Substitutions in a nanobody against an Agromyces YdhG-like domain-containing protein

Target, the YdhG-like domain-containing protein from Agromyces (possibly one domain of it): MNAKPTTVDEYLATFDGEAAERLAAVRATIREVLPYGEEKLRYDIPAISIRGRYWLHFAGWKQHIGLYPVPHTEGELEERIAPWRAAKDTVNLPYSKPLPLDLVRDIARLALELHGGDA

Starting nanobody, numbered sequentially rather than by an antibody scheme: QLQLQESGPGLVKPSETLSLTCTVSGGSVTAGGRLWGWIRQPPGKGLEWIGHIYVGYFTIYNPSLENRVTISVDTSKNQFSLKLSSVTAADTAVYYCARVLVLGGGRLWFDVRGQGTLVTVSS

The two are predicted to dock like this:
Amino acid sequence: MNAKPTTVDEYLATFDGEAAERLAAVRATIREVLPYGEEKLRYDIPAISIRGRYWLHFAGWKQHIGLYPVPHTEGELEERIAPWRAAKDTVNLPYSKPLPLDLVRDIARLALELHGGDA
Amino acid sequence: QLQLQESGPGLVKPSETLSLTCTVSGGSVTAGGRLWGWIRQPPGKGLEWIGHIYVGYFTIYNPSLENRVTISVDTSKNQFSLKLSSVTAADTAVYYCARVLVLGGGRLWFDVRGQGTLVTVSS
């Protein structure tokens, strides 16, 4: 069995083609919103922190990129998220559809708004 | 030595819920860094990943099944379980519980698995 990746850079380096390009774009987009968040692997998938206690995860799979967790919200943003929702606070971004980077950005902003407040 | 054993009814009626339990022995279901999951093999076909659980955090499911599947853990019994609702004949398969490793490229490896249990969906 090959060794598992131990950093987000190593994890991304194990992908190729469209999955690699999309993962890099998702990572970059989340980092624009969370430039000071710690970045590491959690449960073998990439994650970026908000104030050390909330973690937004993203991962590449055979047919999609997943975002975890994406809590339910309200209004126009929830209407935009809904078509991409999977079970229990997960979002799937299939490789078969255009990558919605503006939505990824707004999901990261939602996480920051919900969890970026002072202690 | 870590061992996994599936249990549950071998016959399920169409439209009902398939329910299986995996008993883990020789190790703890809550051991850090381990993921637990379910795979199945329909007759004459290859293995299909159903889903896996990061105990205490979140669960990732095969998108083709995600609306019908629930994986859960009972730490007091050292078990994890599968429920698959609204079954049809297409869900007839040998079901395996397994320890899951996430490899590079998003690949999954099932390094320890049970003997498997046939579940038939039939009237």

All structures and effects on binding described here were computed, and none was measured in a laboratory.

1. G105D replaced a CDR3 glycine whose backbone hydrogen-bonded to target T14. Adding it to the binder was predicted to make binding far weaker, so the starting design remained the baseline. The variant could not be placed reliably on the target; possibly the site did not tolerate a negative charge.

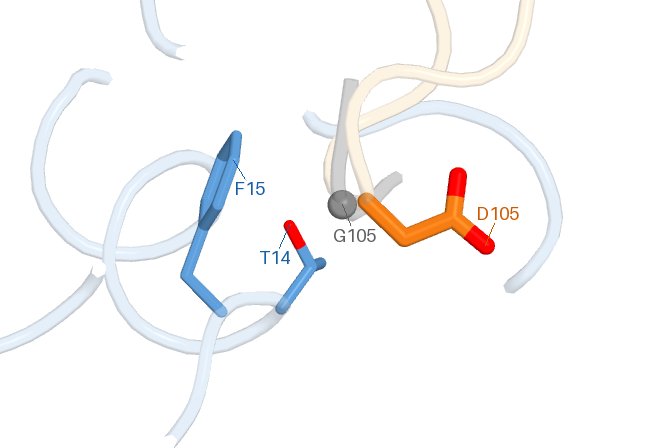
G105D beside target T14 and F15, with the old residue gray, the new one orange and target residues blue. Here and below, any dashes link polar atoms that lie close in one sampled model; a bond that most other predictions lack is treated as absent in the text.

2. V102M lengthened a CDR3 side chain that lay against target W61. In the model, this variant engaged the target less strongly than the baseline did. Methionine kept W61 and also reached target D44 and I45, so the contacts did not explain the decline.

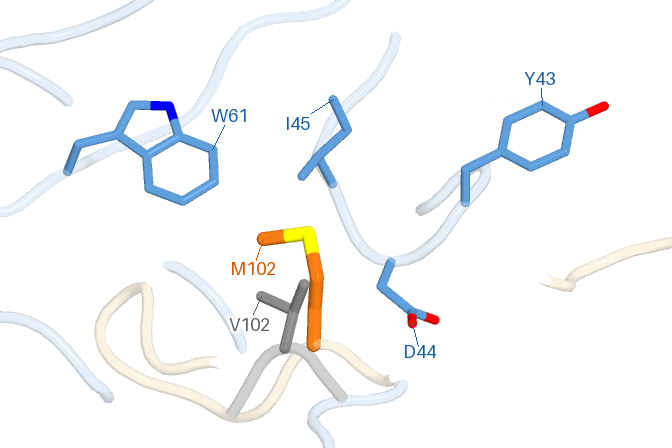
V102M with target Y43, D44, I45 and W61.

3. Y54M exchanged a CDR2 tyrosine that rested on target Y43. What it produced was far weaker predicted binding. No dependable pose emerged, perhaps because a long, flexible chain could not reproduce the packing between two aromatic rings.

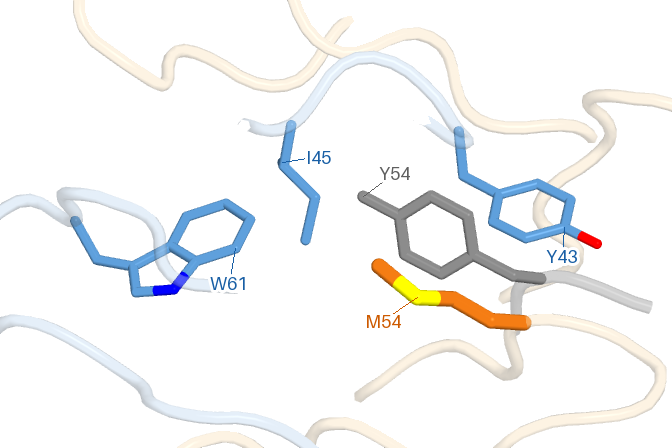
Y54M with target Y43, I45 and W61.

4. Y57E changed another CDR2 tyrosine, which both packed against and hydrogen-bonded to target Y43. The prediction marked it as probably a better binder, and it became the baseline. Glutamate kept both interactions and added a salt bridge to target R42, the likely source of the gain.

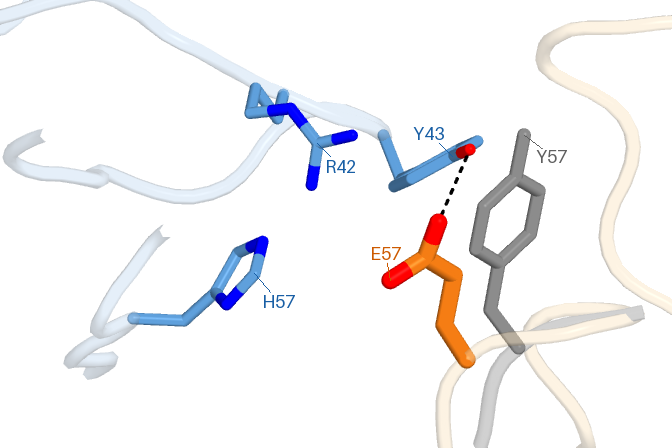
Y57E with target R42, Y43 and H57.

5. Y54A cut the binder's tyrosine at 54, which lay against target Y43, down to a methyl side chain. Adding it was expected to make binding far tighter, and it was carried forward with Y57E. Alanine still touched Y43, now joined by binder F58, although binder E57 lost its hydrogen bond there. In CDR3, L101 reached target K4 and the V102 backbone hydrogen-bonded to target D44. Removing bulk probably let both loops settle closer.

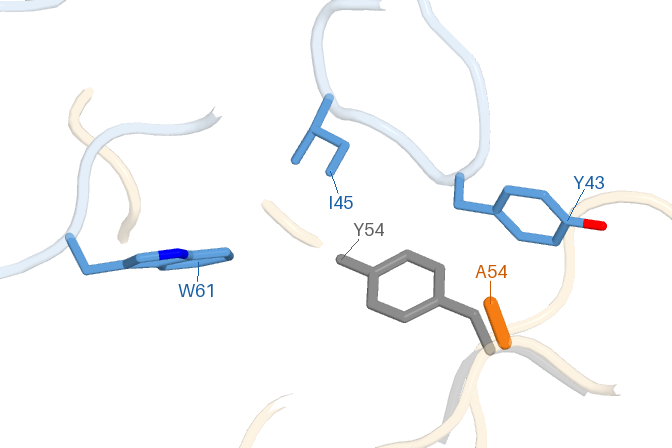
Y54A with target Y43, I45 and W61.

6. G105K put lysine in place of the glycine whose backbone bonded to target T14. The variant was predicted to engage the target about as strongly as the baseline did, and was not kept. Lysine preserved that bond, touched target M1 and T14, and formed a salt bridge with target D16. That nearby acid may explain why lysine was tolerated where aspartate was not.

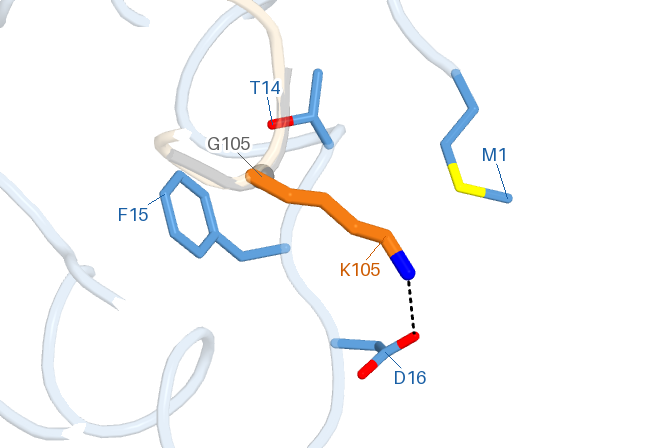
G105K with target M1, T14, F15 and D16.

7. R34L replaced a CDR1 arginine that only grazed target Y43. The computed result was essentially unaltered binding, and the baseline stood. Leucine was just as marginal to Y43, while binder L101 lost contact with target K4. This side chain probably contributed little to the interface.

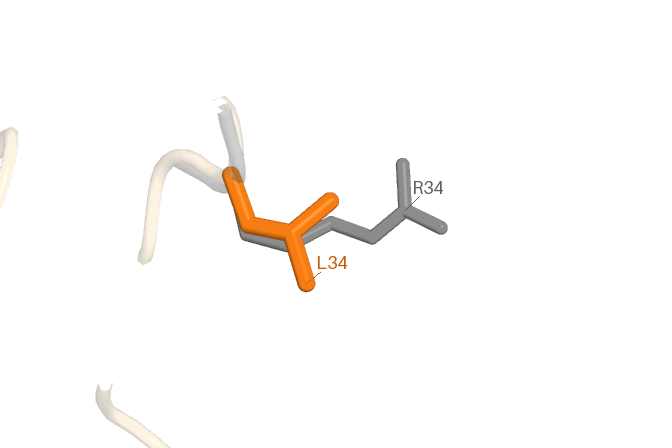
R34L, with no target residue near enough to be drawn.

8. L35M altered the next CDR1 residue, which leaned on target Y43. It was modelled as a probably neutral change and left out. Methionine touched both Y43 and target D44, and binder L103 met target M1. The cost of ordering a more flexible chain may have offset the added contact.

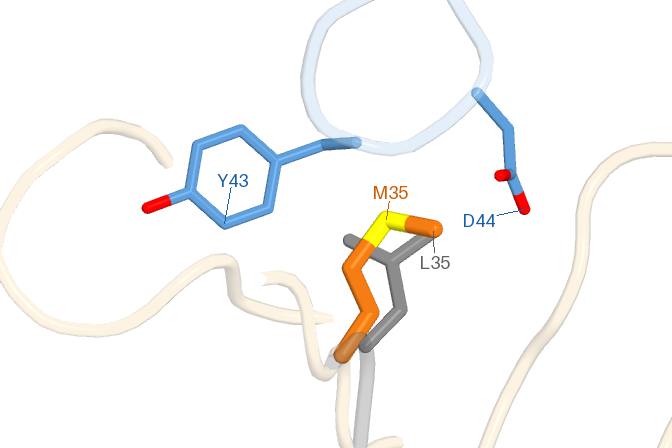
L35M with target Y43 and D44.

9. L35S/V102M changed the leucine on target Y43 together with the valine that touched target D44 and W61 and bonded to D44 through its backbone. Adding the pair was predicted to make little difference, so neither was retained. Serine scarcely reached Y43, while methionine kept the valine's contacts and added target I45. Binder W49 also met target W61, and binder T59 engaged target K88 and T90. Gains and losses may have cancelled.

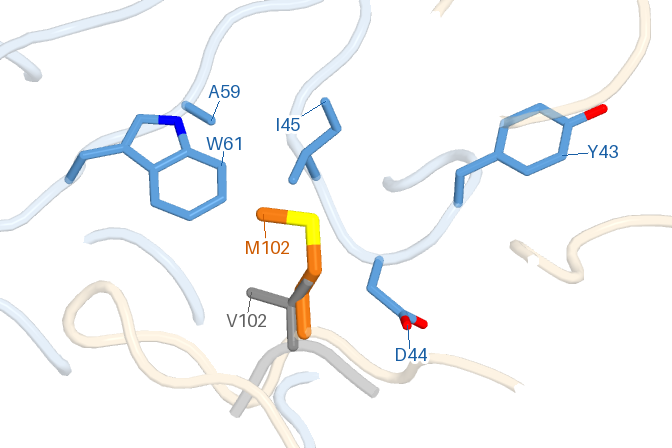
V102M with target Y43, D44, I45, A59 and W61.

10. A54L enlarged the binder alanine that sat against target Y43. This variant was expected to engage the target less strongly than the baseline did, and alanine stayed. Leucine still touched Y43, and the backbone of binder V55 gained a hydrogen bond to it, but binder F58 lost Y43 and binder L101 lost target K4. Both lost contacts had arrived with alanine, suggesting that bulk here held neighbouring residues away.

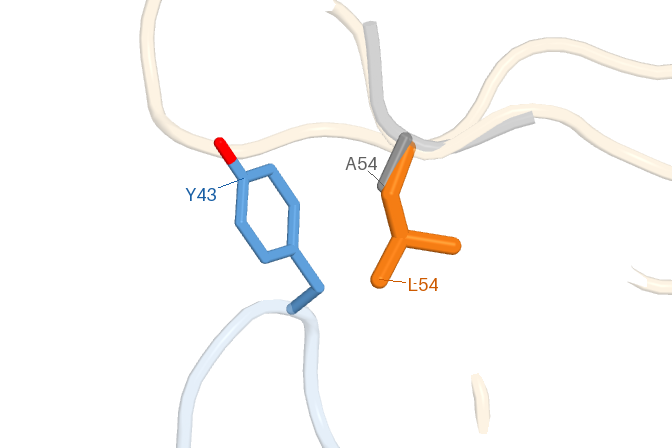
A54L with target Y43.

11. G33E/V102H replaced a CDR1 glycine that only brushed target Y43 and the valine lying on target D44 and W61. What the pair produced was tighter predicted binding, and both joined Y54A/Y57E in the baseline. Binder E33 packed against target R42 and Y43, forming a salt bridge with the former and a hydrogen bond to the latter's backbone. Histidine covered target D44, I45 and W61 but lacked the valine's backbone bond. Elsewhere, binder W49, T59 and W109 gained contacts as F58 and L101 lost some. The new charge pairing was a plausible cause, although neither substitution was tested alone.

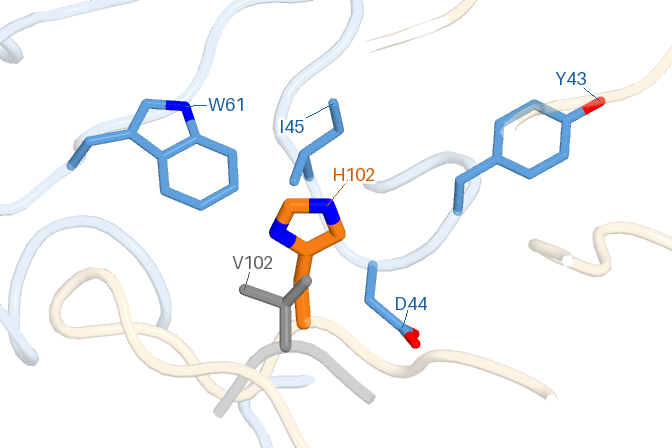
V102H with target Y43, D44, I45 and W61.

12. F58H/G106S changed a CDR2 phenylalanine nestled against target Y43, H57 and Y68, and a CDR3 glycine at the fringe of target F15, G60 and W61. The prediction pointed to a far worse binder, and the pair was dropped. The pose was too uncertain to assign contacts. A more polar ring may have suited the aromatic patch poorly, or serine may have crowded CDR3.

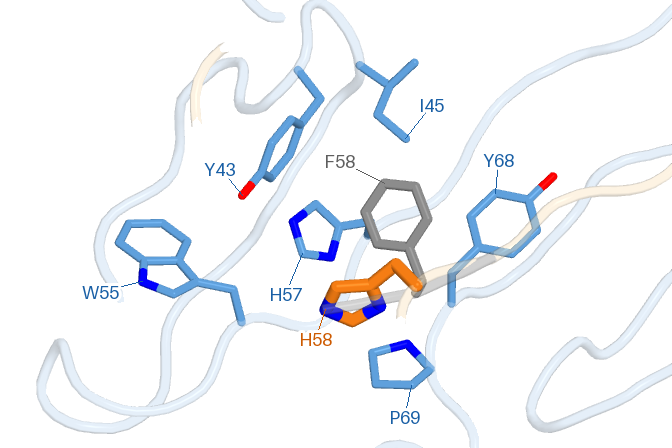
F58H laid onto the earlier design's pose, with target Y43, I45, W55, H57, Y68 and P69.

13. L101Y/H102Y replaced a leucine that skimmed target K4 and D44 and the histidine on target D44, I45 and W61. Adding both tyrosines was predicted to make binding far weaker, and the baseline held. Binder Y101 found no stable contact, Y102 kept the histidine's partners and added target Y43, and binder W109 lost target M1. Adjacent large rings may have strained the loop, but their effects could not be separated.

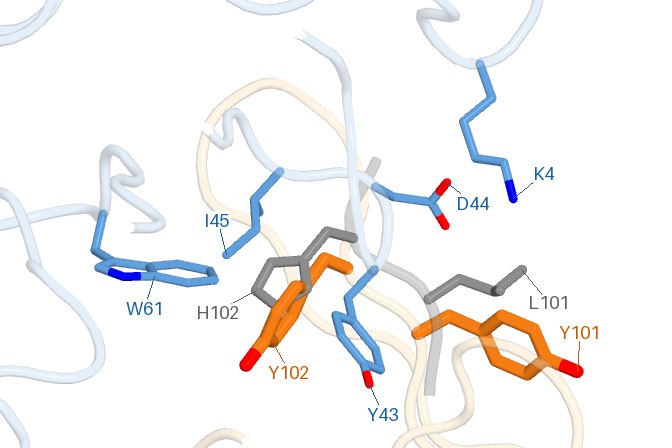
L101Y/H102Y with target K4, Y43, D44, I45 and W61.

14. E33L/A54M exchanged the glutamate bonded to target R42 and the Y43 backbone, along with the alanine on Y43. The modelled variant engaged the target less strongly than the baseline did and was set aside. Leucine lost both polar bonds and hardly met the target. Methionine touched Y43, and binder R34 and E57 gained hydrogen bonds to it, but binder F58 lost it, as with A54L. Both the missing charge and the added bulk plausibly contributed.

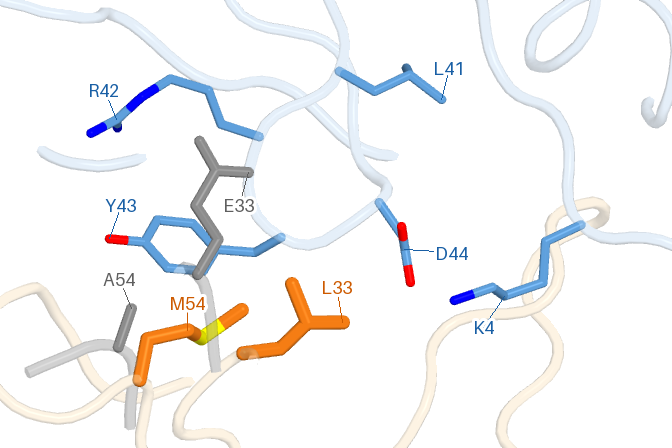
E33L/A54M with target K4, L41, R42, Y43 and D44.

15. E57R reversed the charge of the CDR2 residue that paired with target R42 and rested on Y43. It produced weaker computed binding, so glutamate stayed. Arginine kept the Y43 contact but brought a positive charge close to R42. Repulsion in place of a salt bridge probably outweighed the contacts gained by binder F58, P63 and H102.

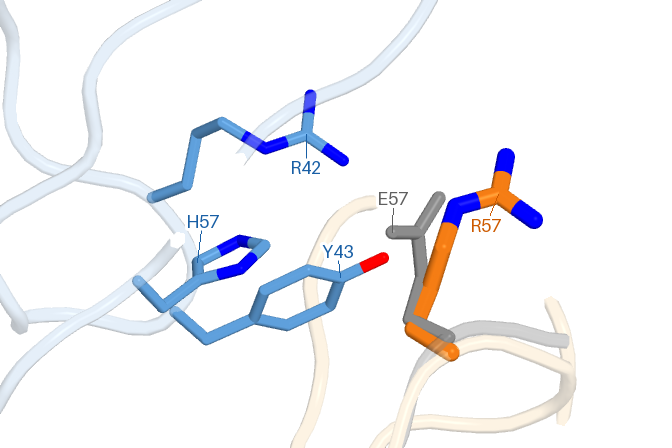
E57R with target R42, Y43 and H57.

16. R34K/H52G changed two binder residues in only glancing contact, with target Y43 and W61 respectively. By prediction this was probably a worse binder, and it was not adopted. Lysine remained marginal and glycine made no lasting contact. Binder P63 and H102 gained interactions, but E33 lost its bond to the target Y43 backbone, L35 lost Y43, and W109 lost target M1. One or both original residues may have helped position the loops.

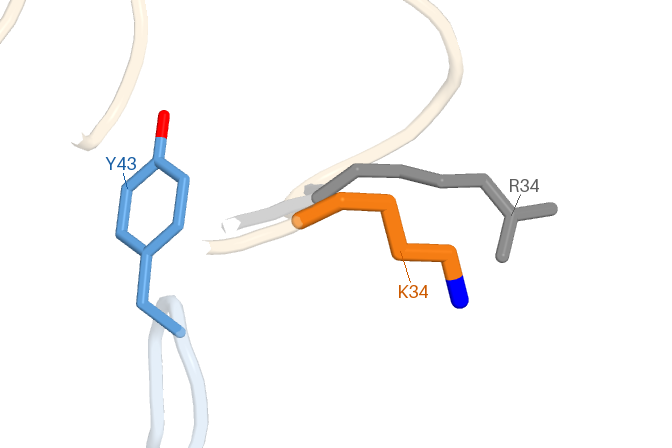
R34K with target Y43.

17. H102M replaced the CDR3 histidine lying across target D44, I45 and W61. Adding it was expected to leave binding about the same, and histidine was retained. Methionine touched I45 and W61 and bonded to D44 through its backbone, while binder F58 regained target I45 and L101 regained target K4. Histidine thus seemed dispensable, which indirectly favored G33E as the source of the gain in variant 11.

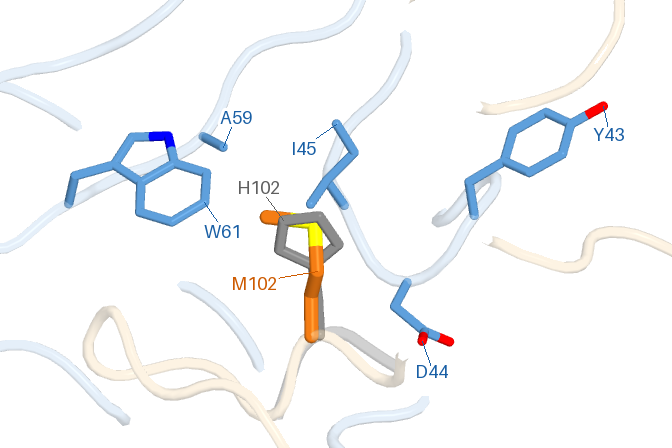
H102M with target Y43, D44, I45, A59 and W61.

The best design overall was variant 11, carrying G33E/Y54A/Y57E/V102H, with a confidently modelled interface and far stronger predicted binding than the start: QLQLQESGPGLVKPSETLSLTCTVSGGSVTAGERLWGWIRQPPGKGLEWIGHIAVGEFTIYNPSLENRVTISVDTSKNQFSLKLSSVTAADTAVYYCARVLHLGGGRLWFDVRGQGTLVTVSS

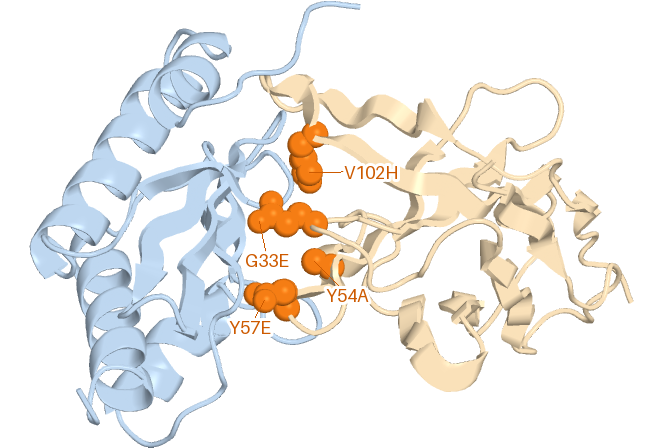
The whole final complex, with the target pale blue, the binder pale orange and side chains that differ from the start as orange spheres.

The predictions favored a binder built around target R42 and Y43: glutamates at binder 33 and 57 to pair with the arginine, and a small alanine at 54, which appeared to let binder F58 reach Y43 while lying on target H57 and Y68. At binder 102, histidine or methionine served about equally against target D44, I45 and W61. Binder W49, I60 and L108 supplied further hydrophobic contact with W61, though they were never varied.

The predictions disfavored a positive charge at binder 57, larger side chains at 54 and aspartate at 105. On the evidence of paired substitutions only, they also favored keeping F58 and G106, keeping R34 and H52, and avoiding tyrosines at 101 and 102. Extra contacts alone, as at 35 and 105, brought no predicted gain.